A tryptophan flanked by phenylalanine and leucine offers a broad hydrophobic surface on the strands of this target, a two-component regulator propeller domain-containing protein from the Terrabacteria group.

Target sequence: GLPVGHVTKFFKDSQGFLWVGSDNGLARFDGSNVVHYLTGNKDSVQTNGSFIHNILEDKKNNLWIFTNKSLCYYQRSLNKIHF

Starting nanobody: QVQLVETGGGLVQAGGSLRLSCAASGSGYSILLIGWFRQAPGKEREFVATILLDDDRTYYADSVKGRFTISRDNGKNMVYLQMHSLKPEDTAIYYCAAYAKGYNNPDSVYQYWGQGTQVTVSS

The two are predicted to dock like this:
Amino acid sequence: GLPVGHVTKFFKDSQGFLWVGSDNGLARFDGSNVVHYLTGNKDSVQTNGSFIHNILEDKKNNLWIFTNKSLCYYQRSLNKIHF
Amino acid sequence: QVQLVETGGGLVQAGGSLRLSCAASGSGYSILLIGWFRQAPGKEREFVATILLDDDRTYYADSVKGRFTISRDNGKNMVYLQMHSLKPEDTAIYYCAAYAKGYNNPDSVYQYWGQGTQVTVSS
Repeated sequence: GLPVGHVTKFFKDSQGFLWVGSDNGLARFDGSNVVHYLTGNKDSVQTNGSFIHNILEDKKNNLWIFTNKSLCYYQRSLNKIHF
Repeated sequence: QVQLVETGGGLVQAGGSLRLSCAASGSGYSILLIGWFRQAPGKEREFVATILLDDDRTYYADSVKGRFTISRDNGKNMVYLQMHSLKPEDTAIYYCAAYAKGYNNPDSVYQYWGQGTQVTVSS
């Protein structure tokens, strides 16, 4: 399912994933599965913020995620967001 | 290694302007973006502005949008933060940071930070 909260950004990346940013984290959708990142629940690490302002892909296909506190990048090979 | 040196900080009255510079140097790395961050006494470091070096797209924190402009020199590793309409709340140490990949480790992005330059805005 989609993330809980107000959607702030939709972005389809070069790999075909749909990214959904919200005021409570980030979700990635591949047509069947949803993976959630940067949520504000009690069991998550919130050092980089959970309000997603923007998602950008550069010409080398790196994804950059802008939150209320930080700039993060997404490492595709590990499926991991780094602050 | 990437090395970053900030210059251009100082004391300015409210409503005034300053231009900060960030000189990036180093070898073995491809810099993907350069950003500015700031930290006021007793507060967490916060994002200010960034520029993507592939096509010069920019992004700004809401608190500085319309007042600050990030830019760079083509063909040089110099990034500027032009600050206008400065407020006492802008008083902070300003850091530039570079996000880079090594030529022989393309899966990892490394962060490099300057030592900071003080901006003080008096009322």

Every structure and binding outcome here is a computer prediction, not a measurement. Numbering runs sequentially along each chain, without an antibody scheme, and residues are the binder's unless marked as the target's.

## Mutant 1: Y99K/S108D/V109Y

In CDR3, Tyr99 rests on target Trp64 and Leu71, Val109 meets target Tyr73, and Ser108 has no lasting partner. Predicted binding is stronger, and this mutant becomes the current lead. The pose shifts: Lys99 lies against target Trp64 and hydrogen-bonds to the backbone of target Leu71 and Phe83, while Tyr109 spans target Trp64 and Tyr73. Lysine's nonpolar stem and polar tip may suit this spot, though the swaps share the credit.

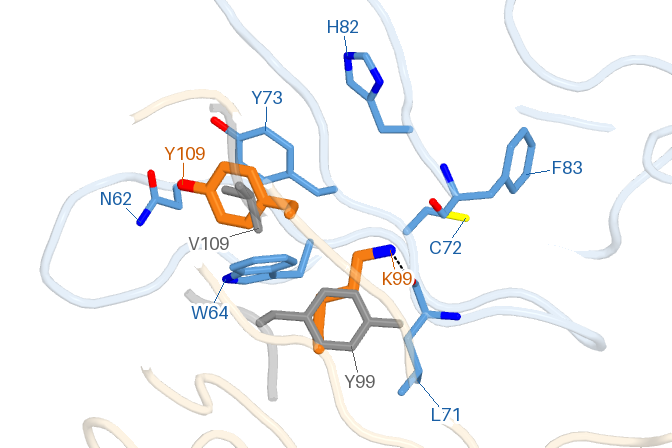
Y99K and V109Y, old side chains gray and new ones orange, with target Trp64, Leu71, Tyr73 and Phe83 in blue. These views use one predicted model apiece and draw its polar contacts as dashes; the text goes by what most predictions agree on, which may be fewer bonds.

## Mutant 2: D55N/Y59L

In CDR2, Asp55 touches target Lys59, and Tyr59 leans on target Asn54. Computed binding goes down sharply, and no reliable pose emerges. Leucine may be a poor substitute for a flat ring beside a polar amide.

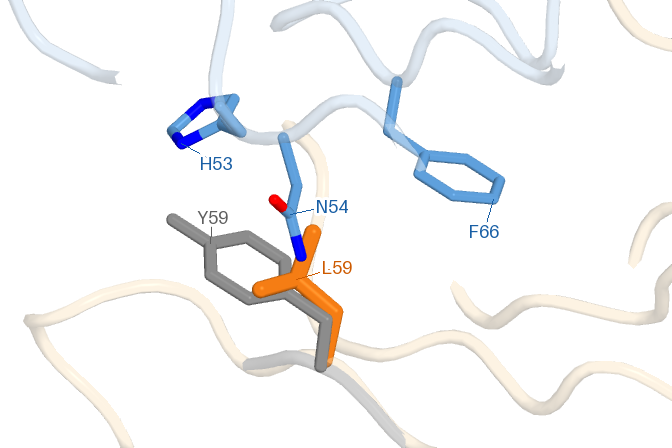
Y59L laid onto the earlier pose, near target His53, Asn54 and Phe66.

## Mutant 3: D54Y/R57K/Y109W

Asp54 sits near the like-charged target Asp58, Arg57 hydrogen-bonds to the backbone of target Glu57, and Tyr109 covers target Trp64 and Tyr73. The combination is computed to be highly unfavorable. Without a dependable structure, the cause stays open.

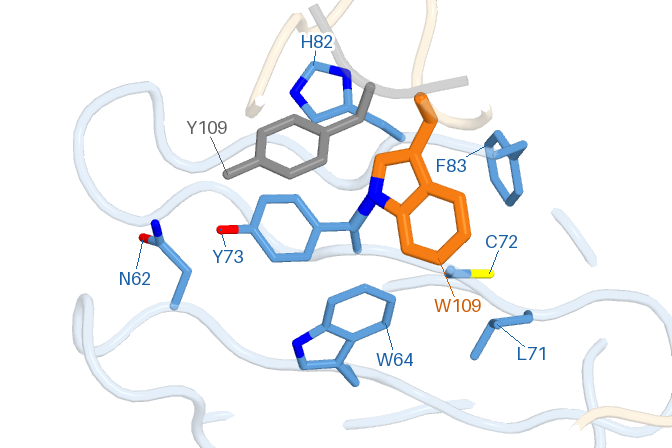
Y109W beside target Trp64 and Tyr73.

## Mutant 4: T50S/A97V

Thr50 in CDR2 contacts target Phe66, and Ala97 in CDR3 grazes target Leu71. Predicted binding is essentially unchanged, so the current lead stays. Ser50 keeps its partner and Val97 sits more fully on target Leu71, suggesting some latitude among small, uncharged side chains.

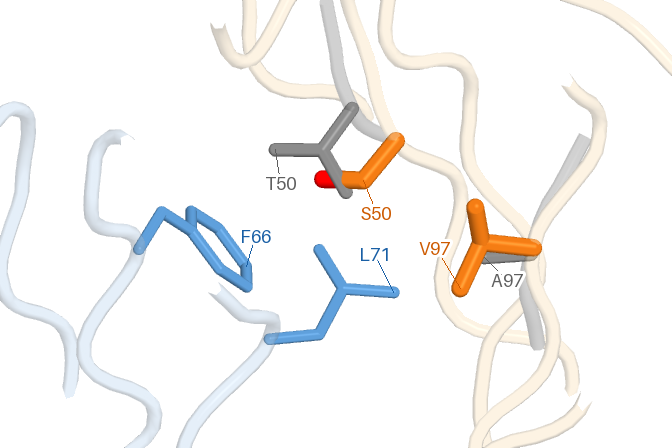
T50S and A97V with target Phe66 and Leu71.

## Mutant 5: D54E/Y109T/Q111L

Asp54 neighbors target Asp58, Tyr109 meets target Trp64 and Tyr73, and Gln111 in CDR3 hydrogen-bonds to target Ser70 and the backbone of target Leu71. Predicted binding is weaker. Glu54 reaches target Lys59, but Thr109 loses target Trp64, and Leu111 offers only packing. The missing hydrogen bonds plausibly contribute.

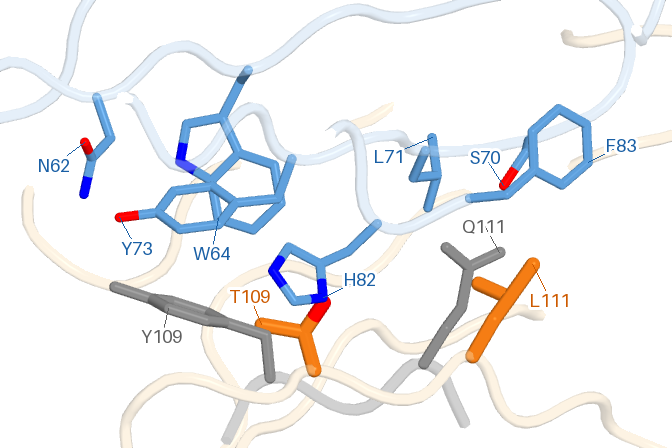
Q111L and Y109T near target Ser70, Leu71 and Tyr73.

## Mutant 6: L33H/Y59V

Leu33 in CDR1 nestles among target Trp64, Phe66 and Leu71, while Tyr59 touches target Asn54. Computed binding goes down steeply, leaving the pose uncertain. Polar histidine may suit that hydrophobic cluster poorly, although losing tyrosine could matter as much.

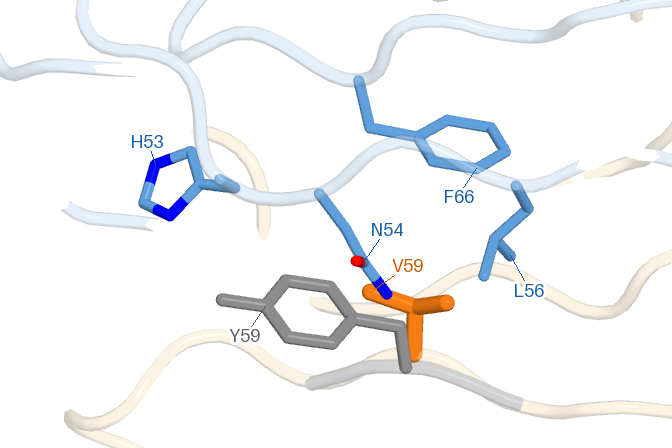
Y59V overlaid on the earlier pose, with target His53 and Asn54.

## Mutant 7: L33T/Y59F/Y109R

These swaps replace Leu33 on the hydrophobic cluster, Tyr59 at target Asn54, and Tyr109 on target Trp64 and Tyr73. Predicted binding is far weaker, with no trustworthy placement. Added polarity against the target's nonpolar surface is one possible cause.

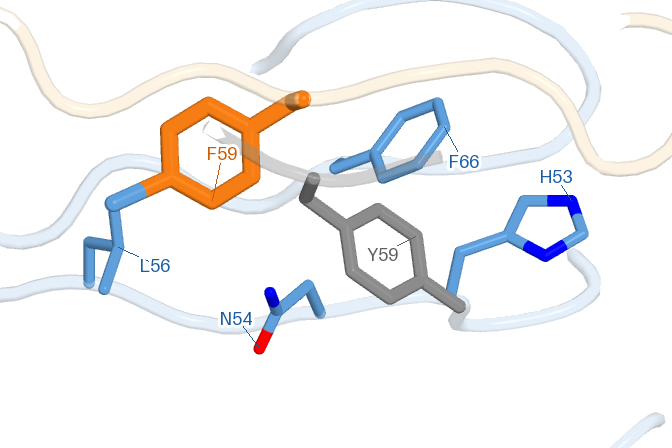
Y59F beside target His53, Asn54 and Phe66.

## Mutant 8: R57H/Y59E/Y109L

Arg57 holds the backbone of target Glu57, and the two tyrosines touch target Asn54, Trp64 and Tyr73. This set is computed to be strongly unfavorable, and its contacts cannot be read. A more negative CDR2 may be repelled by target Glu57 and Asp58.

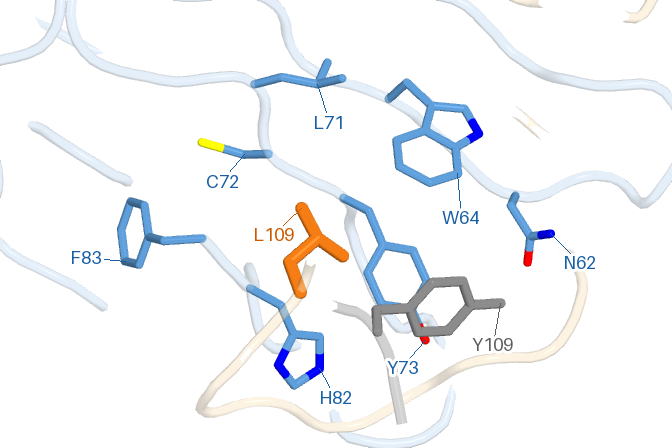
Y109L with target Trp64 and Tyr73.

## Mutant 9: T50D/D54L/Y109T

Thr50 lies on target Phe66, Asp54 near target Asp58, and Tyr109 across target Trp64 and Tyr73. Computed binding goes far down, and the binder finds no settled position. Burying a carboxylate against phenylalanine would probably be costly.

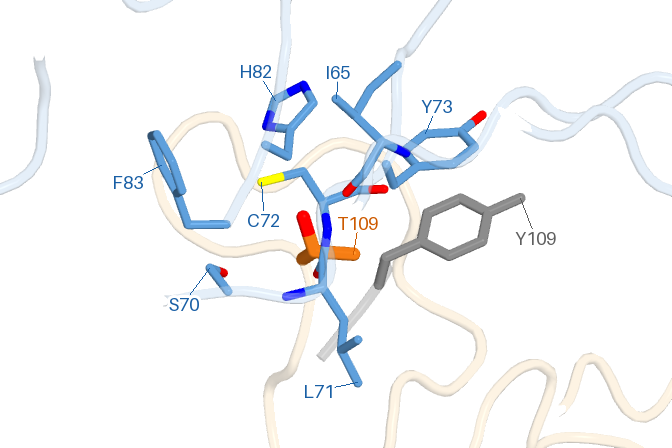
Y109T placed on the earlier pose, near target Leu71, Tyr73 and His82.

## Mutant 10: Y59F/K99R

Tyr59 contacts target Asn54, while Lys99 touches target Trp64 and bonds to the target backbone. Predicted binding is much weaker, with no credible pose. Both swaps look conservative, so the tyrosine hydroxyl, lysine's compact tip, or both may matter.

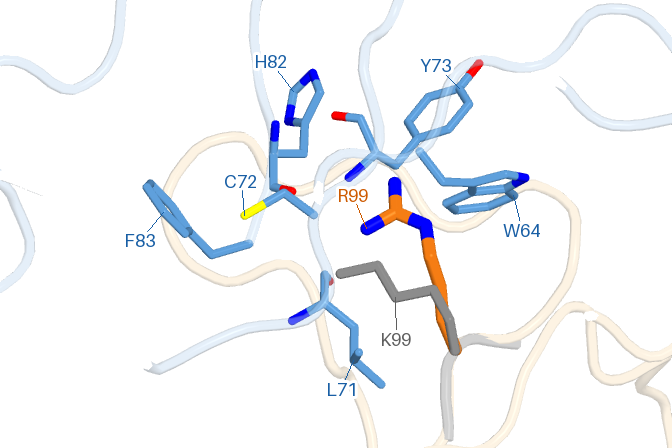
K99R laid onto the earlier pose, with target Trp64, Leu71 and Phe83.

## Mutant 11: G35P/L52V/K99P

Gly35 in CDR1 brushes target Leu71, Leu52 in CDR2 meets target Leu56 and Phe66, and Lys99 bonds to the target backbone. Computed binding goes down. Both prolines find hydrophobic partners, but Val52 loses target Phe66 and Pro99 cannot donate hydrogen bonds. The new packing apparently fails to compensate.

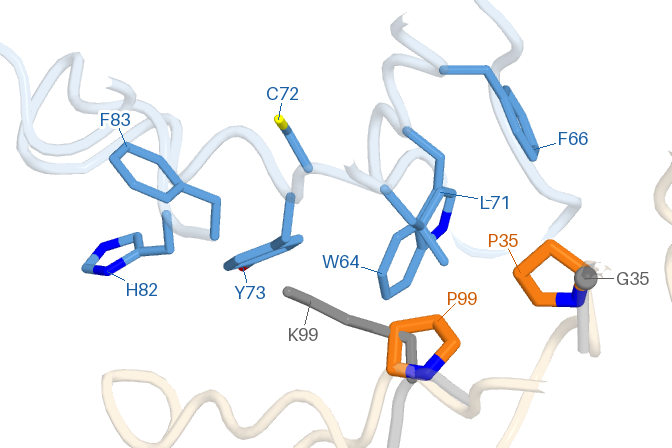
K99P and G35P among target Trp64, Phe66 and Leu71.

## Mutant 12: L33V/D54E

Leu33 occupies the hydrophobic cluster, and Asp54 lies near target Asp58. The pair is computed to be favorable and joins the current lead. Val33 retains target Trp64, Phe66 and Leu71. Glu54 now lies against target Asp58 and Lys59, hydrogen-bonding to the latter's backbone. Its extra reach may offset the persisting like charge, but neither swap is tested alone.

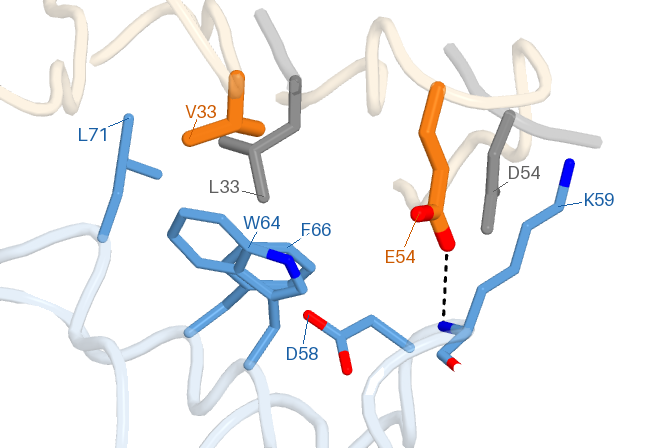
L33V and D54E with target Asp58, Lys59, Trp64, Phe66 and Leu71.

## Mutant 13: L32G/T58I/K101P

Leu32 in CDR1 rests on target Trp64, whereas Thr58 in CDR2 and Lys101 in CDR3 lack steady partners. Computed binding goes up, making this the current lead. Gly32 only skims the tryptophan and the other two remain unengaged, so their contacts do not explain the gain. Altered loop shape might, since Tyr109 gains target Gln75 and a backbone hydrogen bond with target His82.

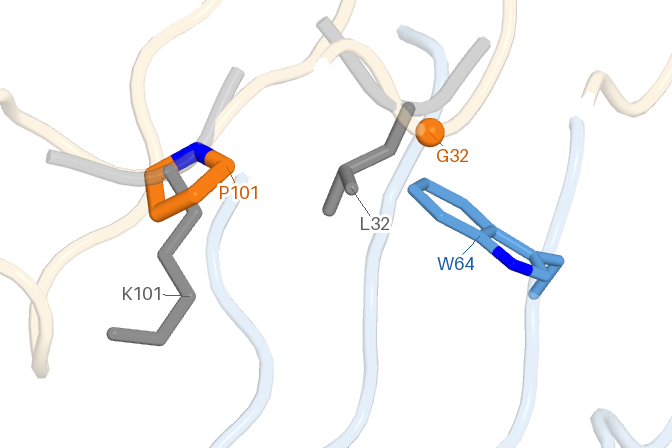
L32G and K101P with target Trp64.

## Mutant 14: Y59L/D107K

Tyr59 now lies against target His53 and Asn54 and bonds to the histidine's backbone. Asp107 in CDR3 lightly touches target Gln75 and His82. Predicted binding is far weaker, and the pose is unresolved. Losing tyrosine's hydrogen bond or reversing the charge could be responsible.

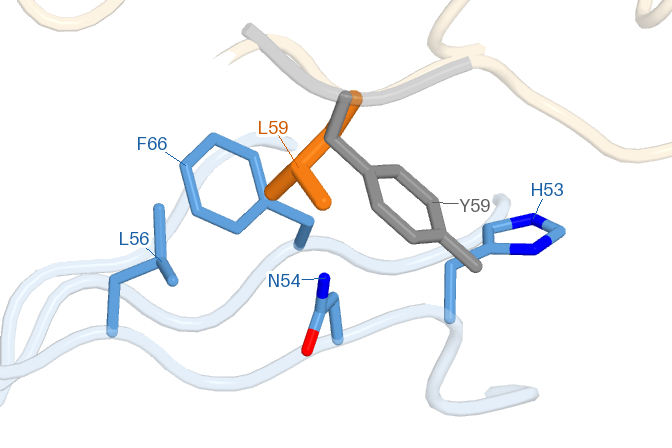
Y59L near target His53 and Asn54.

## Mutant 15: K99P/Y103L/Y109L

Lys99 bonds to the backbone of target Phe83, Tyr103 in CDR3 has no stable contact, and Tyr109 touches target Tyr73, Gln75 and His82. The swaps are computed to be unfavorable. Pro99 stays on target Trp64 and Leu71 without the hydrogen bond, and Leu109 loses target Gln75. Either loss may contribute.

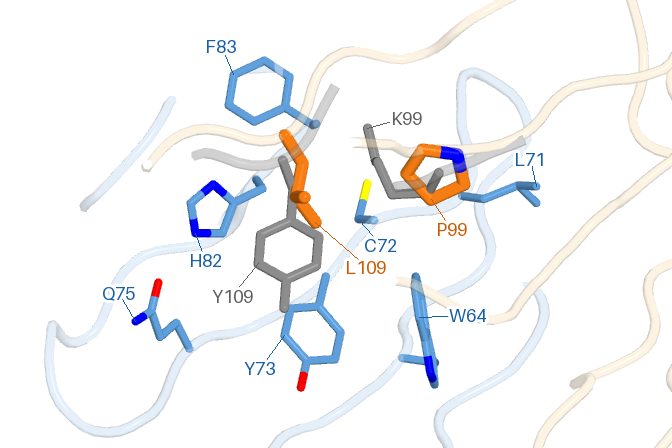
K99P and Y109L with target Trp64, Tyr73, Gln75 and Phe83.

## Mutant 16: Y59L/K99R/Y109F

Tyr59, Lys99 and Tyr109 each combine packing with hydrogen bonding, the latter to target His53, Phe83 and His82 respectively. Computed binding goes down severely, and no convincing complex forms. Disturbing CDR2 and CDR3 together may remove too much support.

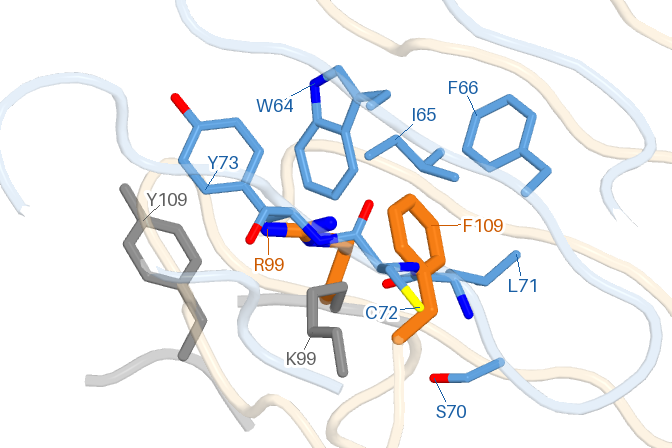
Y109F and K99R overlaid on the earlier pose, beside target Trp64, Leu71 and Tyr73.

## Mutant 17: T50R/K99Y/D108E

Thr50 touches target Phe66, Lys99 lies on target Trp64 and Leu71, and Asp108 now forms a salt bridge with target Lys80. Predicted binding is much weaker, without a reliable pose. Since the starting design accommodates Tyr99, bulky, charged Arg50 is a reasonable suspect.

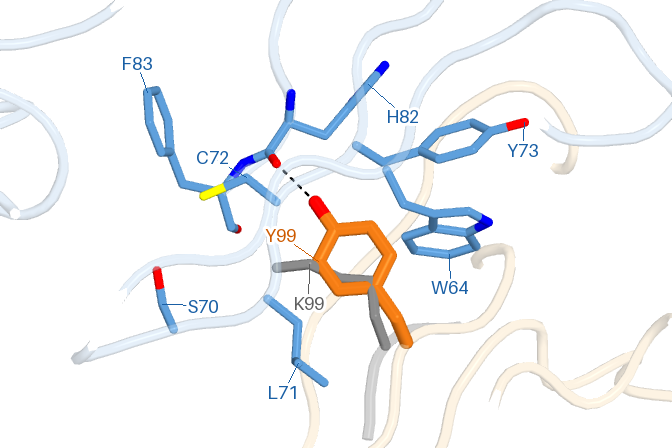
K99Y near target Trp64, Leu71 and Phe83.

## Mutant 18: G32T/R57L/Y59L

Gly32 skims target Trp64, while Arg57 and Tyr59 bond to the backbone of target Glu57 and His53. This mutant is computed to be very unfavorable, and its placement is uncertain. Leucine side chains cannot hydrogen-bond, which may loosen CDR2.

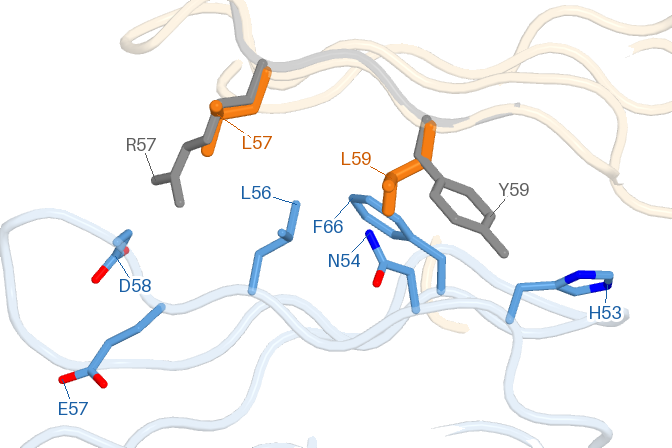
Y59L and R57L laid onto the earlier pose, with target His53, Asn54 and Glu57.

## What the predictions favor

The best design is mutant 13, which carries L32G/L33V/D54E/T58I/Y99K/K101P/S108D/V109Y. Its predicted binding is far stronger than the starting nanobody's, and its interface is confidently modelled.

Final sequence: QVQLVETGGGLVQAGGSLRLSCAASGSGYSIGVIGWFRQAPGKEREFVATILLEDDRIYYADSVKGRFTISRDNGKNMVYLQMHSLKPEDTAIYYCAAKAPGYNNPDDYYQYWGQGTQVTVSS

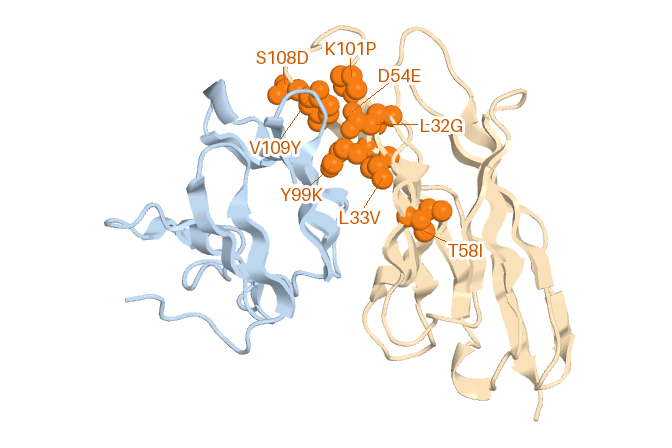
The final complex, target pale blue and binder pale orange, with side chains that differ from the start as orange spheres.

The predictions favor compact, uncharged side chains over target Trp64, Phe66 and Leu71, here Val33, Thr50 and Leu52, supported by framework Phe37 and Phe47. Around this core they favor residues that hydrogen-bond to the target backbone: Glu54, Arg57, Tyr59, Lys99 and Gln111. Tyr109 adds an aromatic ring against target Tyr73, Gln75 and His82, and Asp108 supplies a negative charge for target Lys80.

Because swaps always come in groups, cautions about single positions are inferences. Every mutant that replaces Tyr59 or Arg57, puts a charge at binder position 50, or makes position 33 polar has far weaker predicted binding. Those replacing Lys99, Tyr109 or Gln111 also fall behind. The computed preference is for a nonpolar center and a rim whose hydrogen bonds are not traded for extra hydrophobic packing.